Changes to a minibinder against a DUF3604 domain-containing protein

Target, a bacterial DUF3604 domain-containing protein: MKRKEVYGTTGPRMLVRFFGGWDFTEADASTRRPAEVGYEKGVPMGGDLSNAPEGKSPTFLIAALKDPIGANLDRYQIVKGWMDAEGALHEKVYDVVWGGDRQPGSDGKLPPVGNTVDMAAATWTNTIGATELITVWEDPDFDPAQKAFYYGRVIEIPTPRWTAYDAKFFGLQNVDPEVQMIAQERAYTSPIWYTPD

Starting binder: SLNMKYNNNYTIKGGPNYMEIDFQVEIDGKQYDASLVLVPEDGERYYLDLKDLETQEETETELTKEQFYRIMFEINQR

The two are predicted to dock like this:
Amino acid sequence: MKRKEVYGTTGPRMLVRFFGGWDFTEADASTRRPAEVGYEKGVPMGGDLSNAPEGKSPTFLIAALKDPIGANLDRYQIVKGWMDAEGALHEKVYDVVWGGDRQPGSDGKLPPVGNTVDMAAATWTNTIGATELITVWEDPDFDPAQKAFYYGRVIEIPTPRWTAYDAKFFGLQNVDPEVQMIAQERAYTSPIWYTPD
Amino acid sequence: SLNMKYNNNYTIKGGPNYMEIDFQVEIDGKQYDASLVLVPEDGERYYLDLKDLETQEETETELTKEQFYRIMFEINQR
């Protein structure tokens, strides 16, 4: 059986770490060696959690570094999927840590990071977002009786898509407005599963 | 869902522009090599690729997110 510890990206060479456990603390996010702490106290992406200690929720040590020649990071999300007792599927996306001086609004949503893309030049600037995101997150909605998965999703600040570069290179005008010219590139991890006893 | 029987041994691959979960499944008595594929372009899009192990025919079906997650839960039945 091949190892399940993998992540994919839409192209950027981000470094992404995702660990789940029962005893990660905020101090673990201050380490200079998050991989050592992650493997010591938990399981990596693609791993499994079971036998929930009484009264505890899963805790996750997460970290991401931007592509060295690419865009800053907008945010690190955890996507949780679970199945209830009736077999119905549910999903919740948590904004866990982010770049810039932002807070969720009254609607509970994190405001957009901004947009530095210059469409005509097909360029962007790394003046918004962050170069690194790291934190520990505890699932506030954990139900030890329900099977669930968690995966990480890291999102870059907006950058020009290849379509914007083509429009600039060929001098195209009146490009079809349905053609996307700006994207937020992303990375996502293999899941960590929680299985009830 | 269909009368599907999953092998709990699956592998995961990641690469540029996709994540893929490879597994084996029996559907209505026939054996398949299967892949769940997540493609992040133009939003997140989800596919099921099947290869009939007897005939070698291949199909690709776009899934809803709910269908994708349901198959994920079914292949991880522990």

All structures and binding effects described here were predicted by computation, not measured.

The first design made the changes Y18F/E44P/F73D. Binder Tyr18 had only grazed the target, Glu44 had formed salt bridges with target Arg153 and Arg186, and helix residue Phe73 had nestled among target Trp82, Met83, Leu89, Phe149 and Trp193. Predicted binding fell far below that of the starting binder. No reliable pose emerged, but placing a carboxylate in that hydrophobic patch and removing the salt bridges were both plausible costs.

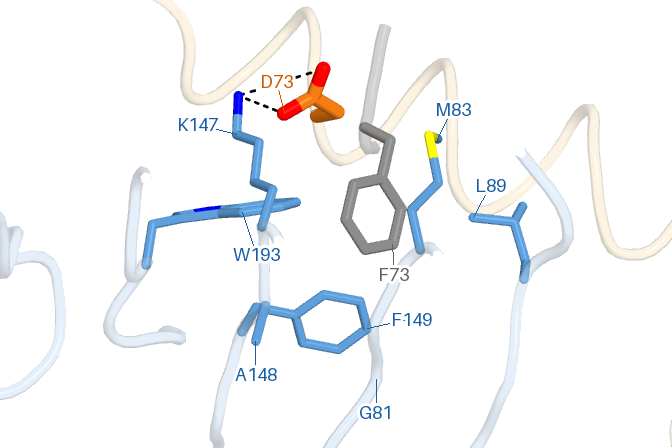
F73D near target Met83, Leu89, Phe149 and Trp193, with the old side chain gray, the new one orange and target residues blue. Dashes in these pictures mark polar contacts in a single prediction; the text counts only contacts that most of the models share.

In N9Y/L38Y, binder loop residue Asn9 had lacked a stable contact, while Leu38 on strand 3 had rested against target Tyr188. Owing to these changes, the modelled complex weakened. Binder Tyr38 still touched and hydrogen-bonded to that tyrosine, but in a different pose, suggesting that the larger ring was hard to accommodate.

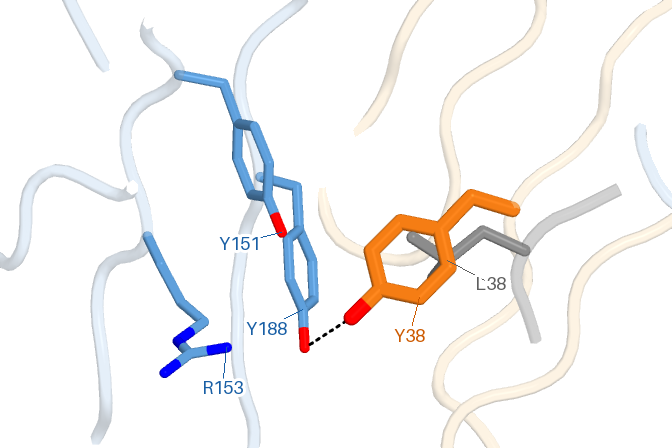
L38Y beside target Tyr151, Arg153 and Tyr188.

M19L/E44W/F73Y altered binder Met19 on strand 2, which had touched target Tyr7, Gly8, Tyr188 and Ser190, along with the binder's arginine-paired Glu44 and closely packed Phe73. This variant was expected to bind far less tightly than the running best. Its pose was uncertain, so the lost charge and the added hydroxyl were only possible causes.

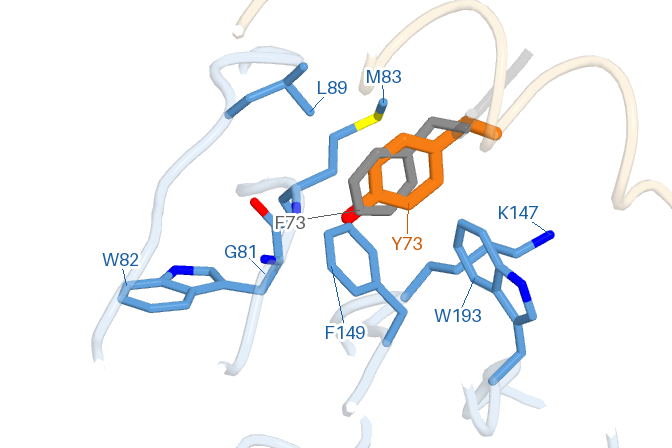
F73Y among target Trp82, Met83, Leu89, Phe149 and Trp193.

E44D/M72R shortened the binder's salt-bridging Glu44 and replaced helix residue Met72, which had lain on target Phe149 and Trp193. With these changes made, the binder was predicted to bind worse. Both positions kept their partners, but binder Asp42 lost its salt bridge to target Arg161. That loss, or a charge against the aromatic surface, may have been responsible.

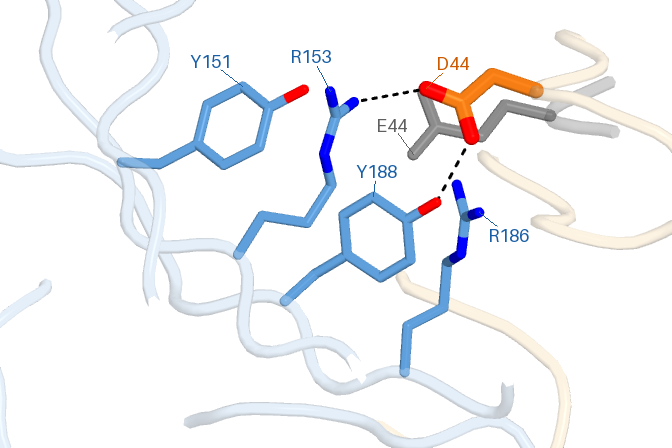
E44D with target Arg153, Arg186 and Tyr188.

Before K13R/R70E/N76H, binder strand residue Lys13 had brushed target Val6, helix residue Arg70 had contacted target Leu89 and the Gly87 backbone, and loop residue Asn76 had met target Lys147 and Trp193. The combination was predicted to be beneficial and became the running best. Binder His76 kept the old contacts and added hydrogen bonds to target Asp48 and Lys147, whereas Arg13 had no stable partner and Glu70 lost the backbone bond. The histidine was thus the likeliest contributor, although it was not tested alone.

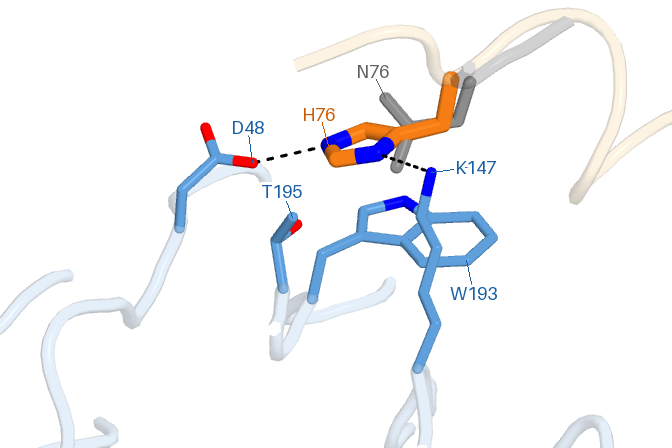
N76H with target Asp48, Lys147, Trp193 and Thr195.

G15K/M19L/E20Y fell on the binder's first two strands, where Gly15 had skimmed the target, Met19 now lay on target Tyr151, and Glu20 paired with target Lys4. These changes disfavored binding in the model. The pose shifted, the salt bridge disappeared, and binder Lys15 and Leu19 made only glancing contacts. Branched leucine may have lacked the reach of methionine.

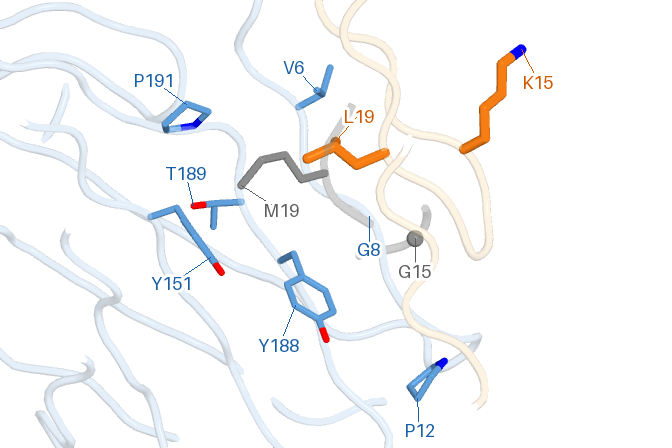
M19L and G15K near target Val6, Gly8, Tyr151 and Thr189.

D49Y/E58W replaced two acidic binder strand residues, Asp49, marginally touching target Lys4, and Glu58, which had no lasting contact. Predicted binding was about level with the running best, which was retained. Although the pose moved, neither aromatic side chain engaged the target, which probably explained the indifference.

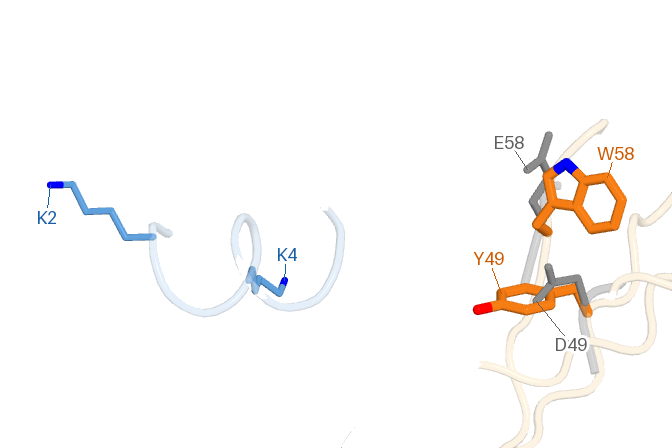
D49Y and E58W with target Lys2 and Lys4.

In I12L/E41R, binder strand residue Ile12 had no stable partner in the current pose, while loop residue Glu41 paired with target Arg3 and lay against Tyr7. The changes weakened the computed complex. Binder Leu12 gained packing on target Lys4 and Ser190, but Arg41 lost the salt bridge, so the charge reversal may have outweighed that gain.

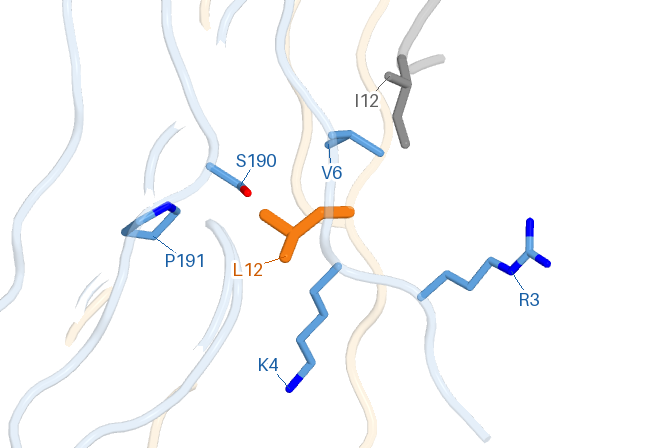
I12L near target Lys4, Val6 and Ser190, with the old binder laid onto the new pose.

P40A/Y47I trimmed binder loop residue Pro40, which had touched target Tyr7, Arg186 and Tyr188, and strand residue Tyr47, which had touched target Arg3. The variant was expected to bind about as well as the running best and was not carried forward. Of those contacts only Tyr188 remained, but in the shifted pose binder Asn17 gained hydrogen bonds to target Glu185 and Arg186, perhaps in compensation.

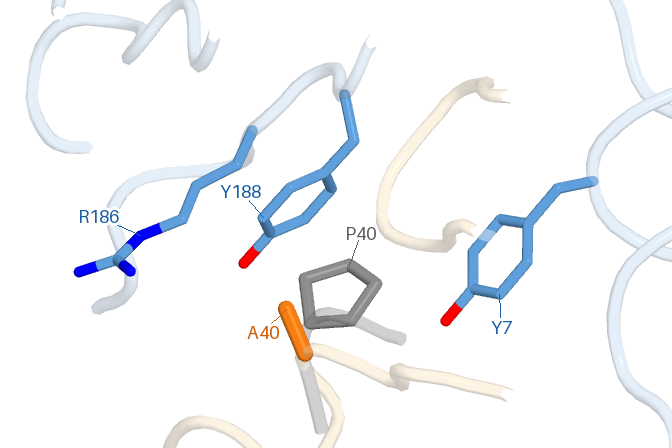
P40A with target Tyr7, Arg186 and Tyr188.

E20R/E44L replaced binder Glu20, the partner of target Lys4, and loop residue Glu44, which had bridged target Arg153 and Arg186 and hydrogen-bonded to Tyr188. With both changes made, the binder was predicted to bind worse. The pose moved, leaving binder Arg20 unpaired and Leu44 touching only target Tyr188. These basic target residues probably called for acidic partners.

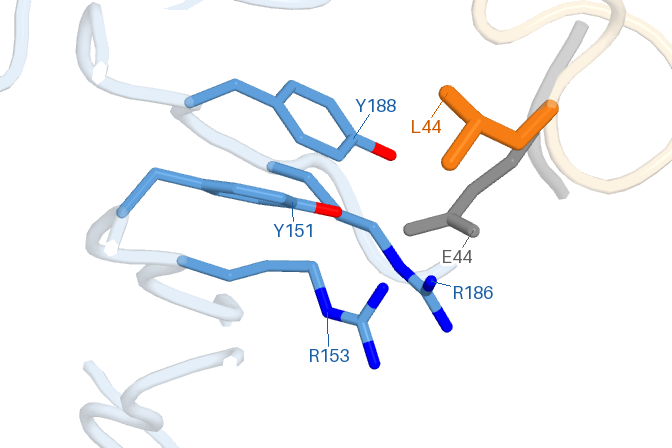
E44L with target Arg153, Arg186 and Tyr188.

Q31L/P40Y changed binder Gln31, a strand residue without a persistent contact, and Pro40, which had lain against target Tyr7, Arg186 and Tyr188. The pair was predicted to be beneficial and became the running best. Binder Tyr40 packed against target Gln184, Arg186 and Tyr188 and hydrogen-bonded to Arg186. The pose shifted, adding a backbone bond between binder Gly15 and target Tyr188 but breaking the bridge from binder Glu44 to target Arg186. Since binder Leu31 stayed out of contact, the broad, polar-tipped ring was the more probable cause.

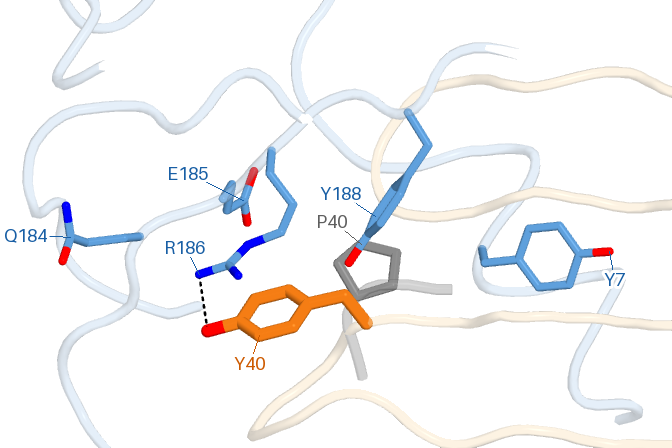
P40Y with target Gln184, Arg186 and Tyr188.

Before N17G/E70R, binder loop residue Asn17 had hydrogen-bonded to the backbone of target Arg186, and Glu70 had scarcely reached target Leu89. The changes favored binding in the model and were kept. In the shifted pose, binder Gly17 formed a backbone bond with target Thr9, the restored Arg70 regained target Gly87 and Leu89, and binder Tyr10 and Ile12 settled on target Lys4, although Gly15 lost its bond. Glycine's flexibility and arginine's long hydrogen-bonding side chain could each have helped.

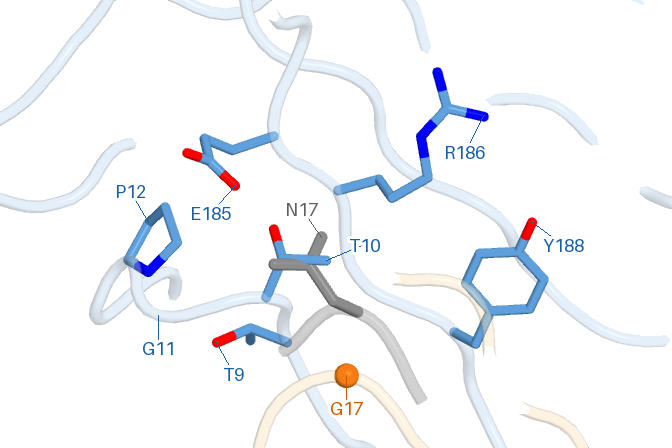
N17G near target Thr9, Thr10 and Arg186.

In R13K/G15F/E44A, binder Arg13 and Gly15 had only skirted the target, whereas Glu44 had paired with target Arg153 and hydrogen-bonded to Tyr188. Predicted binding dropped sharply. Binder Lys13 and Phe15 remained peripheral, Ala44 lost contact, and binder Leu38 and Tyr40 gave up packing and hydrogen bonds, respectively. The glutamate may have anchored this whole segment.

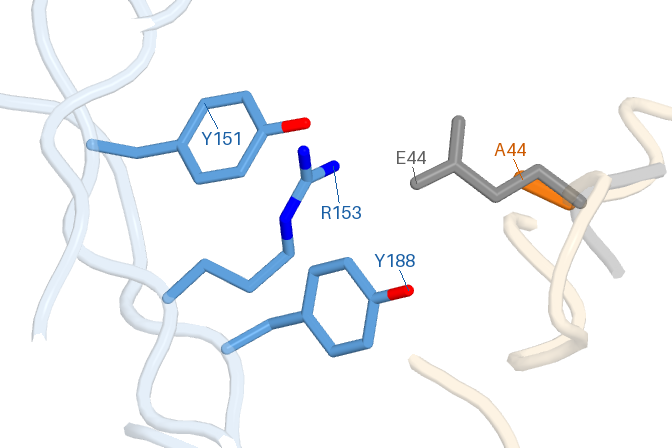
E44A near target Tyr151, Arg153 and Tyr188.

Y40D/E41R altered binder Tyr40, which by now hydrogen-bonded to the backbone of target Gly8 and Thr9 and covered Thr10, Arg186 and Tyr188, and its neighbor Glu41, which grazed target Thr10. Owing to these changes, the modelled complex weakened. Binder Asp40 paired with target Arg186, but the pose shifted and binder Tyr10 and Ile12 left target Lys4. The new salt bridge apparently could not replace the ring's contacts.

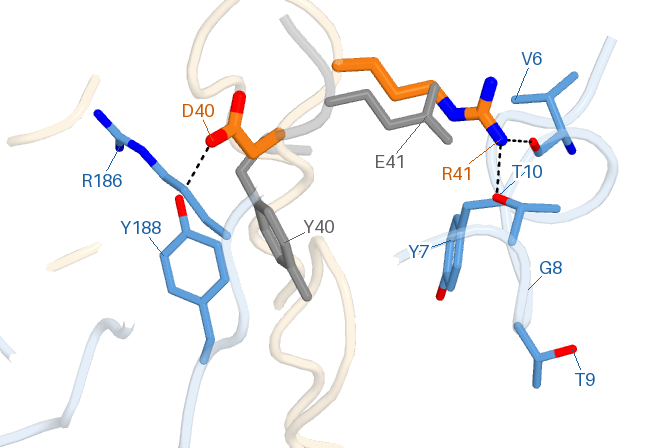
Y40D and E41R near target Gly8, Thr9, Arg186 and Tyr188.

L38Q/Y40V/R70E replaced the same binder tyrosine, along with Leu38, which rested on target Tyr188, and Arg70, which held target Gly87 and Leu89. This variant was expected to bind much less tightly than the running best. Binder Gln38 made only faint contact, Val40 reached only target Tyr188, and Glu70 lost the Gly87 bond. Because R70E had been tolerated earlier, reduced coverage around target Tyr188 seemed the likelier cause.

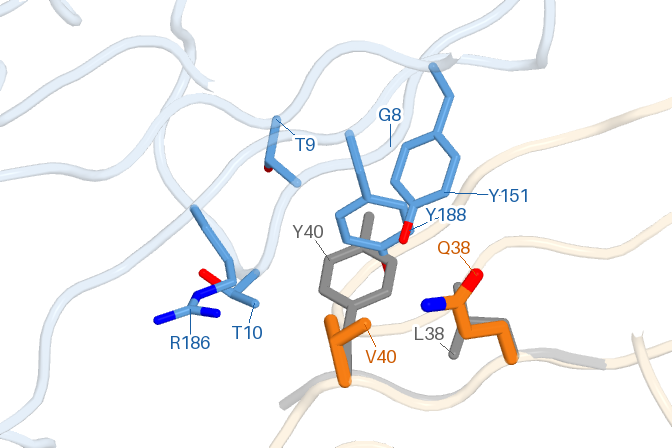
Y40V and L38Q near target Thr9, Tyr151, Arg186 and Tyr188.

Before N8Y/M19E/L38A, binder loop residue Asn8 had brushed target Lys4, Met19 had lain among target Val6, Tyr7 and Ser190, and Leu38 had met target Tyr188. With these changes, the binder was predicted to bind far worse. Binder Tyr8 and Ala38 had no lasting contacts, Glu19 traded packing for a bond to the target Ser190 backbone, and Tyr40 lost its hydrogen bonds. The loss of nonpolar bulk probably loosened the fit.

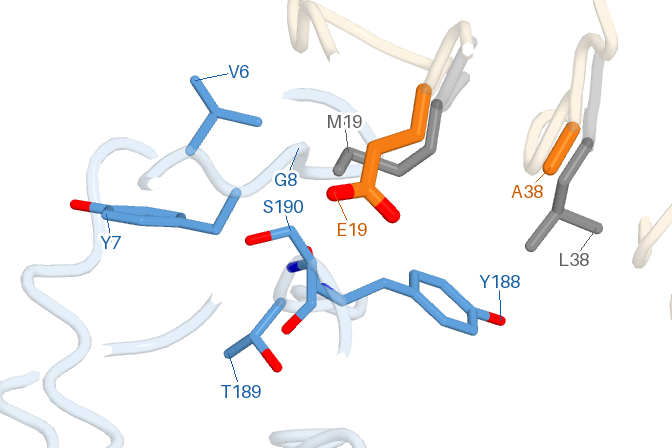
M19E and L38A near target Val6, Tyr7, Tyr188 and Ser190.

K65F/R78F replaced binder helix residue Lys65 and terminal Arg78, which had formed salt bridges with target Glu91 and Asp48, respectively. The pair was predicted to be detrimental. Binder Phe65 lay on target His90 and Glu91, and Phe78 on target Thr195, but both bridges vanished, as did the backbone bond from binder His76 to target Lys147. Extra packing along the helix seemingly did not compensate.

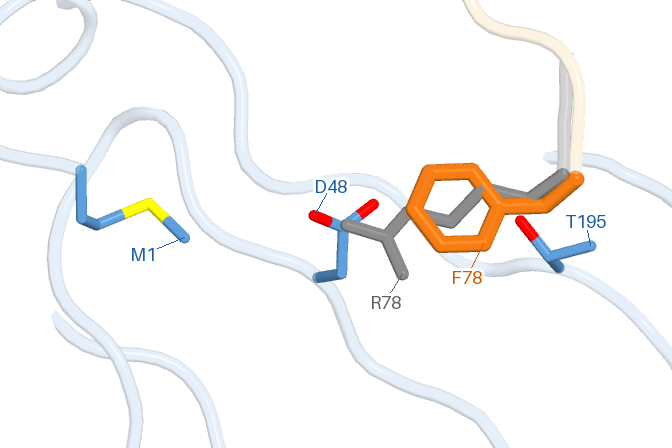
R78F near target Asp48 and Thr195.

The best design overall carried K13R/N17G/Q31L/P40Y/N76H, had a confidently modelled interface, and was predicted to bind far better than the starting binder.

Final binder: SLNMKYNNNYTIRGGPGYMEIDFQVEIDGKLYDASLVLVYEDGERYYLDLKDLETQEETETELTKEQFYRIMFEIHQR

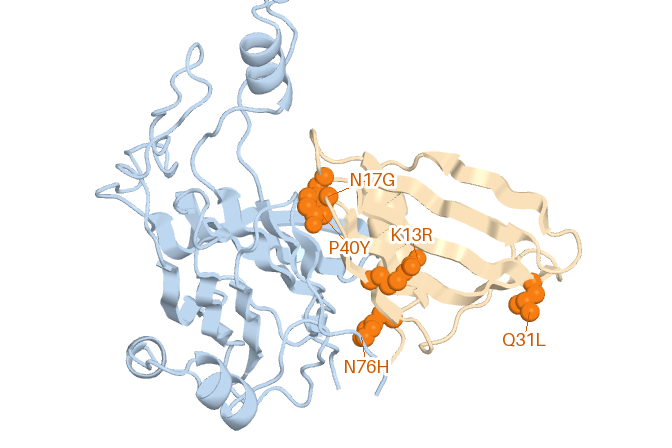
The final complex, with the target pale blue, the binder pale orange and the side chains that differ from the start as orange spheres.

Because changes always came in groups, preferences at single positions remained inferences. Around target Tyr188 and residues 6 to 10, the predictions favored a binder with nonpolar Met19 and Leu38, a hydrogen-bonding aromatic at 40, and glycine at 17, flanked by Asp42 and Glu44 facing target Arg161 and Arg153. On the target patch of Leu89, Phe149 and Trp193, they favored hydrophobic binder Met72 and Phe73. At its rim, they favored binder Arg70 and His76 for hydrogen bonds, and basic residues at 65 and 78 opposite target Glu91 and Asp48. They disfavored designs that put charged or polar groups at binder positions 19, 38, 72 or 73, shrank Leu38 or Tyr40, or exchanged the salt bridges at 44, 65 and 78 for nonpolar contacts.